Antibody designs against a DUF3598 domain-containing protein from Chitinophagaceae

Target sequence: MNDQQLCGKWTGTYTYGNEYDEPLKGKTVSFEMELTVVNGFIKGRCTDAESTRHFQAPATIEGIIVDDNTVRFVKRYPHYWQHEKSGPRFLPKLPSQEINYSGEFGNNEFEGEWEIVTVLVDAHGEMVNYRGVGNWIMRRVEVDQLTS

Starting antibody Fv, with VH and VL each numbered sequentially: VH: DVQLQESGPSLVKPSQTLSLTCSVTGDSISNDAWSWIRKFPGNRLEYMGYVFDEEIRNYNPSLKSRISITRDTSKNQYYLDLNSVTTEDTATYYCANFNGSYWGQGTLVTVSA VL: DIVLTQSPATLSVTPGNSVSLSCRASQSLSYSLHWYQQKSHESPRLLIKYASILMSGIPSRFRGRGRGTRFRLSINSVETEDFGMYFCQQRYDLRFTFGGGTKLEIK

In silico complex, binder last:
Amino acid sequence: MNDQQLCGKWTGTYTYGNEYDEPLKGKTVSFEMELTVVNGFIKGRCTDAESTRHFQAPATIEGIIVDDNTVRFVKRYPHYWQHEKSGPRFLPKLPSQEINYSGEFGNNEFEGEWEIVTVLVDAHGEMVNYRGVGNWIMRRVEVDQLTS
Amino acid sequence: DVQLQESGPSLVKPSQTLSLTCSVTGDSISNDAWSWIRKFPGNRLEYMGYVFDEEIRNYNPSLKSRISITRDTSKNQYYLDLNSVTTEDTATYYCANFNGSYWGQGTLVTVSA
Amino acid sequence: DIVLTQSPATLSVTPGNSVSLSCRASQSLSYSLHWYQQKSHESPRLLIKYASILMSGIPSRFRGRGRGTRFRLSINSVETEDFGMYFCQQRYDLRFTFGGGTKLEIK
């Protein structure tokens, strides 16, 4: 995979893994990603159906092309947030989480895993370790908008 | 262009409190979490802990009860206090932001009678 | 507690040759391992986050690999500015433990 094959707009979904509690377990969320790639370095922006309406800016993407068909990147939201039973909780004074994405390209799509290893704030204000995992896929948004 | 600078005494007597200041320029300290790391003779690094805006919640358990990390947003500074030091606390002390992308130059603190 | 074991302790290399440094964890970290460089009289510099993601401004001759318990840092065609100490750090739990380091020195 070269820089040009990865540059541009992508649409996809991420899915919460089986170790999450309901209602997150198996929950699938749509996202859009726009990437710029130079000398194998990936930069970009990501919006998603779950969190974007709560922020004034999209999440950022930074990463690399590892080999011919493999990518590694980190997604970072504008502010820290976490799921709670009462809904999302935003904690703008905590360092933003970094969500680790790994994926392989084949059949015109990427698929892979995401992982977050971060600190949550519990009900008593204590910071506790947290690890979450899931899967993701994305396909290029077709640029020929004038064809029907 | 974020910069961090450690300051404080280079010599502390056993049983006293080691107090260091990290001065941050180029960004507000309210925009990140801020860490202290030390390097012992023999090149061993130890993560000491970090401060967030309201409470210091994550200290290395080996230092619990002796360590306090605080901040002053009006001065754009954060601080290390390490109580009841011994010669085993002799080290170079670094300030750094949470993810480790910015570090100070380090300051050597010697604990001796 | 998580223990990181770096090997070798010292690695002597002629500039222009390539090297690989090892970091082994006592339990799986998944990707949560960072690599730092520290040259004489300097502070640590973050080279690689999450096993393989090269930090902006770090030369592409540096590469990280690994997942789980075994991690490697490779330097293709070592340059004279690369000599110094290299540390791995786990970011899996809040101890943020460092490895013991590898000294890269001129042969």

All structures and binding outcomes here are computed predictions, not measurements.

Relative to the starting baseline, would VH R57→K / VL K49→E be expected to raise or lower binding? Neither; it would likely stay about the same. VL K49 forms salt bridges with target E62 and E98, which glutamate cannot do, while the VH swap trades one glancing contact for another. The antibody adopts a different pose, so this says little about the bridges' worth. The baseline stays.

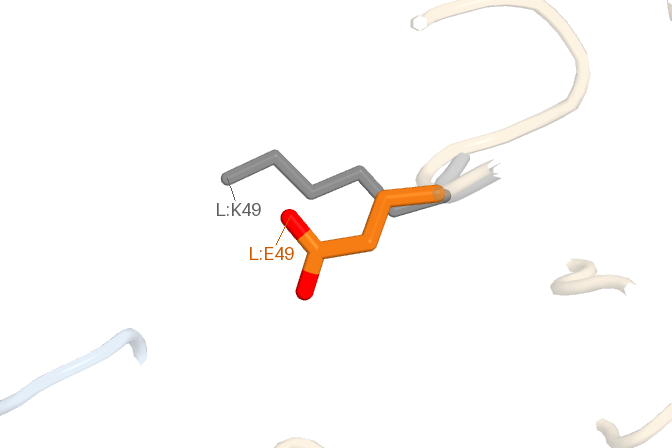
VL K49→E, with the old binder overlaid on the new pose, old side chain gray and new orange; target residues, elsewhere blue, are too distant to draw. In every panel, a dashed line is a polar contact in that particular model; the text counts only contacts that most of the models share.

Would VH R57→K / VH N99→Q / VL Y31→K improve on the baseline? No, it is a predicted setback, with no reliable placement on the target. Both VH residues make only marginal contact in the baseline, but VL Y31 rests against target R72 and S102. Replacing its ring with a positive charge beside an arginine is a plausible cause.

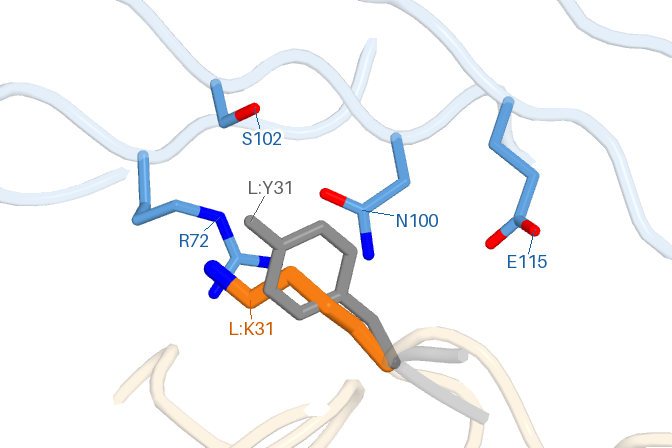
VL Y31→K, overlaid on the earlier pose, with target R72, N100, S102 and E115.

Does the VH D53→F / VL Y31→D / VL D93→Y design lose affinity? Yes, a large loss is predicted, and its position is uncertain. Phenylalanine cannot keep the salt bridge from VH D53 to target K93, and aspartate lacks the broad face of VL Y31. VL D93 only grazes target N129, but the blame cannot be divided.

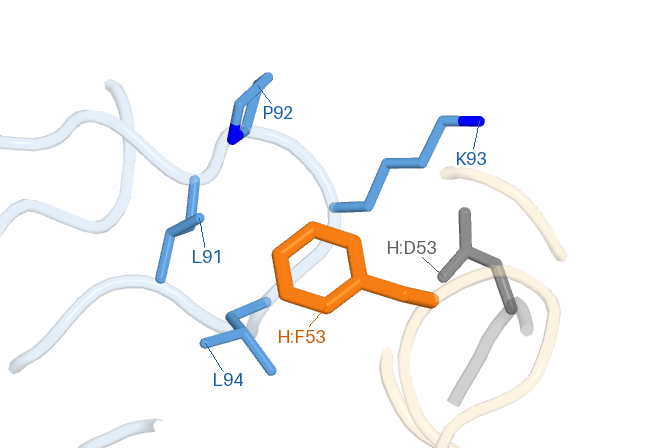
VH D53→F, overlaid on the earlier pose, with target L91, P92, K93 and L94.

Is VH I56→R / VH N99→R a gain-of-affinity pair? Yes, predicted affinity improves greatly. VH I56 has no lasting contact, whereas arginine reaches target L94, V121 and M127. VH N99 only brushes target R76, whereas arginine hydrogen-bonds to the target's S96 backbone and lies against E98. The long side chains' reach apparently outweighs the like charges nearby, target R89 and R76 respectively. This pair enters the baseline.

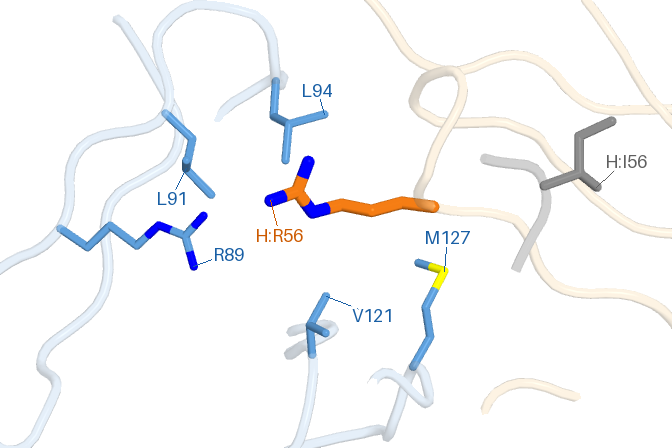
VH I56→R, with the old binder overlaid on the new pose, among target R89, L91, L94, V121 and M127.

Would VL Y50→D / VL Y92→H be expected to raise or lower binding? Lower it sharply, most likely, and no dependable pose emerges. VL Y50 covers target V74, E98 and N100 and hydrogen-bonds with R72 and E98. Aspartate removes that aromatic surface and brings a negative charge near target E98. Histidine also shrinks the ring that VL Y92 sets against target R131, so both swaps may contribute.

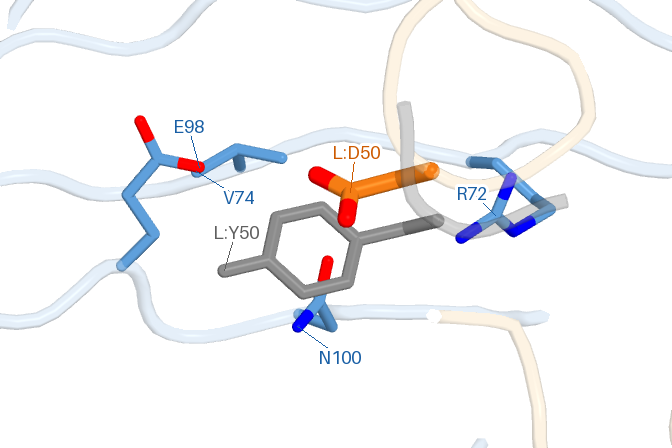
VL Y50→D with target R72, V74, E98 and N100.

Would moving to VH R56→L / VL Y31→N improve our hit? No, it is a major predicted setback, and the complex cannot be modelled with confidence. Leucine might seem suited to target L94, V121 and M127, but may be too short to span them. Asparagine also gives up the VL Y31 ring beside target R72, leaving either explanation open.

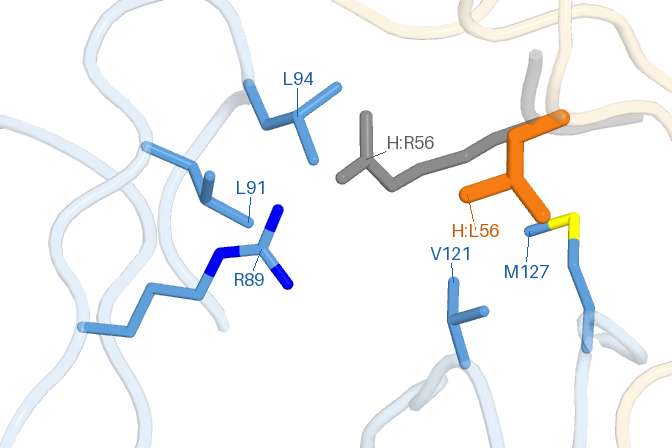
VH R56→L, overlaid on the earlier pose, with target R89, L91, L94, V121 and M127.

Does the VH D32→N / VH R56→L / VL D93→S design lose affinity? Yes, predicted affinity falls steeply. Leucine keeps target L94 but misses V121 and M127, supporting the idea that reach matters. The other swapped residues only skim the target in the baseline, at P95 and N129. New contacts from VH F52 to target K93 and P95 apparently fail to compensate.

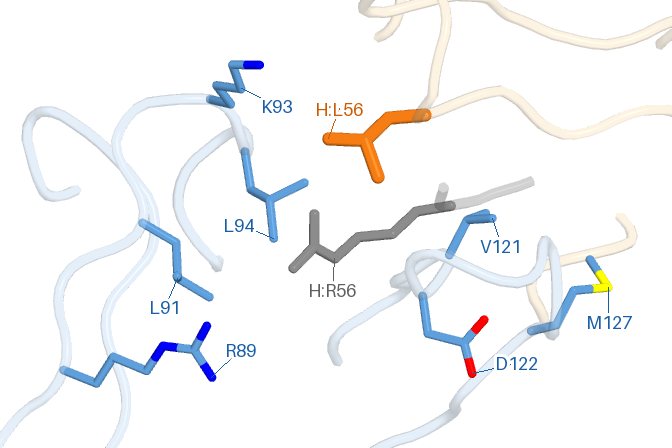
VH R56→L with target R89, L91, K93, L94, V121, D122 and M127.

Is VH Y50→R / VH R57→H / VL D93→E a gain-of-affinity combination? No, predicted affinity is roughly unchanged, and the baseline stands. None of the new residues holds a steady contact. The VH Y50 ring no longer meets target M127, and VH R56 loses V121, while VH F52 gains P95 and VH R99 gains R76. These shifts may offset one another.

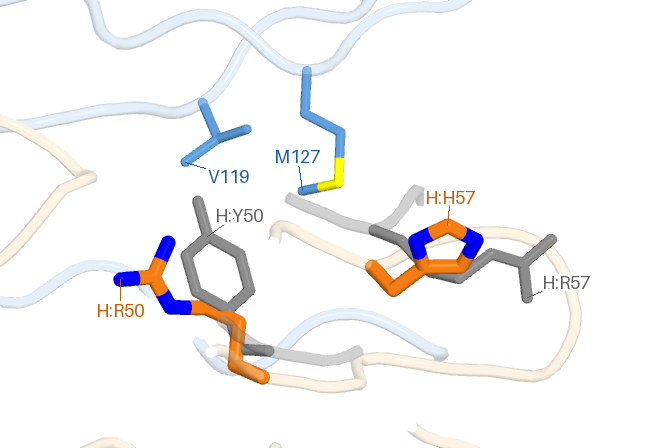
VH Y50→R / VH R57→H with target V119 and M127.

Should VH S30→R / VL D93→R raise or lower binding? Probably neither, so the baseline remains. VH position 30 stays at the fringe of target K93. VL R93 sits more firmly against target N129, whose backbone hydrogen bond passes from VL Y92 to VL L94, but contacts with target M127 and V128 are lost. The interface seems rearranged with little net benefit.

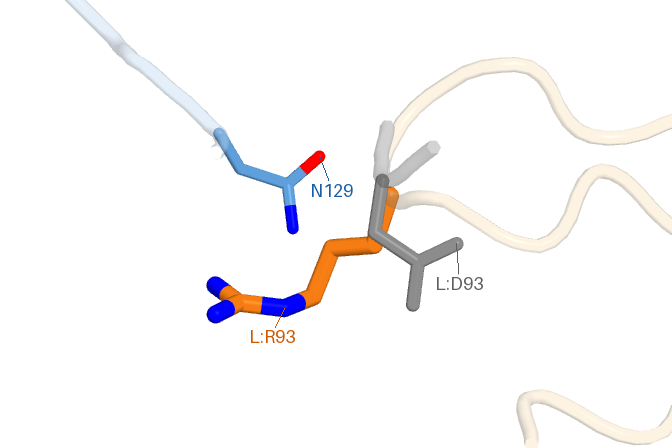
VL D93→R beside target N129.

Would VH F98→Y / VL L29→I improve on the baseline? Yes, an improvement is predicted, and both swaps carry forward. VH F98 has no steady contact here, and tyrosine merely grazes target V119. VL position 29 makes none with either side chain. The benefit may be indirect, since VH F52 now meets target P95, VH R99 meets R76 and VL L94 meets M127.

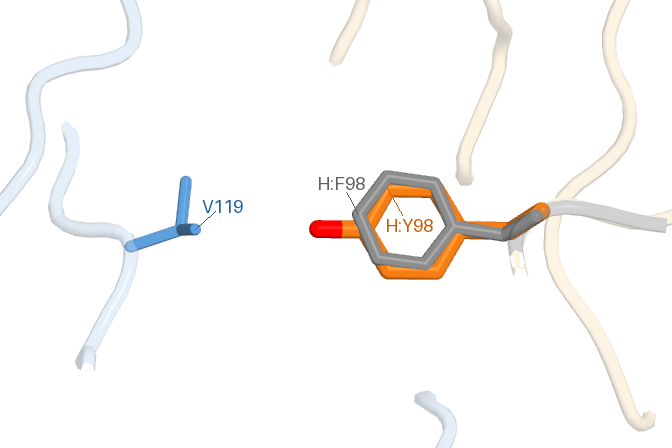
VH F98→Y near target V119.

Does the VL Y31→H / VL Y92→I / VL D93→H design lose affinity? Yes, a loss is predicted. VL H31 keeps target R72 but drops S102, and VL H93 loses a faint touch on N129. VL I92 meets target V117 but gives up the tyrosine's contact with R131 and its backbone hydrogen bonds with N129 and R131. The smaller side chains probably fit these polar surfaces less fully.

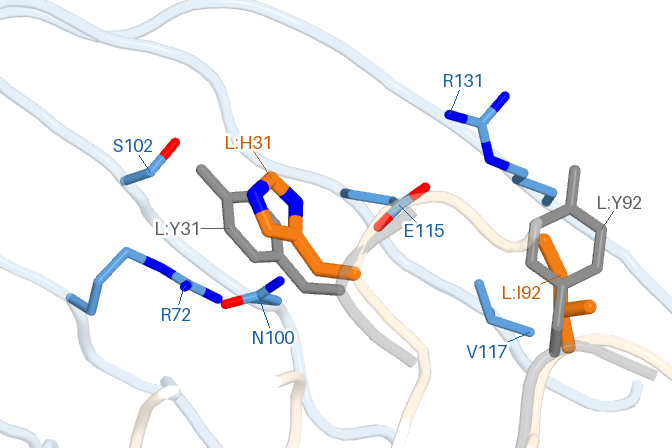
VL Y92→I / VL Y31→H with target R72, N100, S102, E115, V117 and R131.

Is VH D32→A / VL L94→V a gain-of-affinity pair? No, it reduces predicted affinity. VL L94 stretches along target M127, V128 and N129, while the shorter valine retains only M127. Alanine loses a light touch on target P95, and VH R56 slips off M127. Thinner coverage of this target strand is a likely explanation.

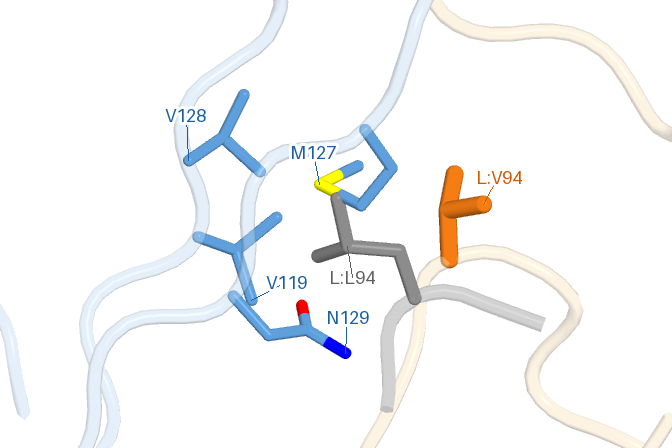
VL L94→V with target V119, M127, V128 and N129.

Would VH R57→K / VH N58→R be expected to raise or lower binding? Lower it, most likely. Both positions just brush target M127, before and after. A salt bridge from VH K64 to target E126 disappears, but the contacts offer no firm explanation.

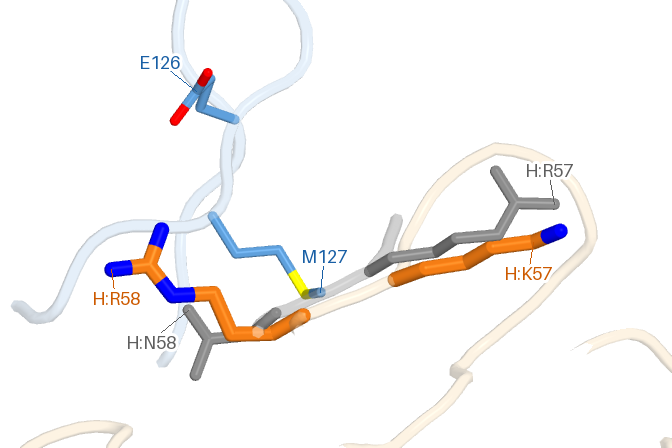
VH N58→R / VH R57→K with target E126 and M127.

Would adopting VH R57→K / VL L54→P / VL D93→T improve our hit? Yes, it is a predicted improvement and becomes the baseline. VL L54 touches target F41, while proline's compact, nonpolar ring meets both F41 and I64, a plausible source of the gain. The other swaps remain marginal, at target M127 and N129. The VH K64 bridge to target E126 is lost here too, so it appears dispensable.

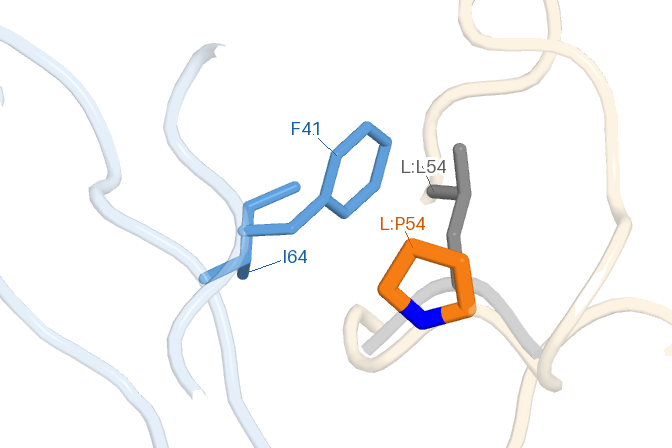
VL L54→P with target F41 and I64.

This last design is the best overall, with a confidently modelled interface and far better predicted binding than the start. It carries VH I56→R / R57→K / F98→Y / N99→R and VL L29→I / L54→P / D93→T.

Final sequence: VH: DVQLQESGPSLVKPSQTLSLTCSVTGDSISNDAWSWIRKFPGNRLEYMGYVFDEERKNYNPSLKSRISITRDTSKNQYYLDLNSVTTEDTATYYCANYRGSYWGQGTLVTVSA VL: DIVLTQSPATLSVTPGNSVSLSCRASQSISYSLHWYQQKSHESPRLLIKYASIPMSGIPSRFRGRGRGTRFRLSINSVETEDFGMYFCQQRYTLRFTFGGGTKLEIK

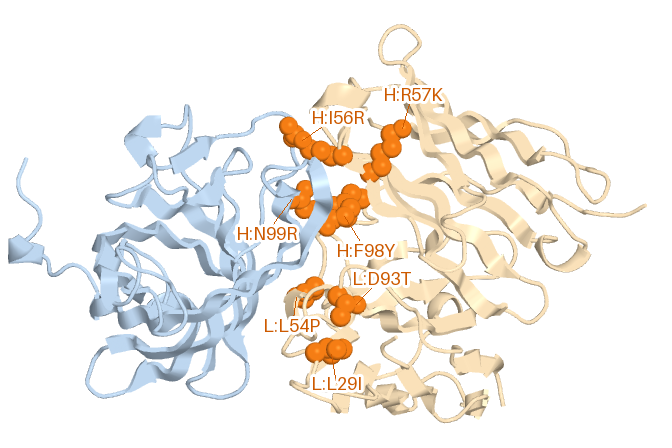
The final complex, with the target pale blue, the binder pale orange and side chains that differ from the start as orange spheres.

Because every design combines swaps, preferences at single positions are inferences. The predictions favor long arginines at VH 56, spanning target L94, V121 and M127, and at VH 99, reaching the target's S96 backbone. They favor tyrosines at VL 31, 50 and 92, against target R72, the V74/E98/N100 patch and R131 respectively. Nonpolar side chains suit VL 94, where leucine follows target V119, V128 and N129, and VL 54, where proline meets F41 and I64. The favored pose also keeps aromatic VH F52 over target L94, P95 and M127, and salt bridges from VL K49 to target E62 and E98 and from VL R67 to E113.

The predictions argue against shortening VH 56 or VL 94 and against replacing those VL tyrosines with smaller or charged residues. Extra positive charge at the fringe, at VH 30, VH 58 or VL 93, brings no predicted gain in the combinations tried.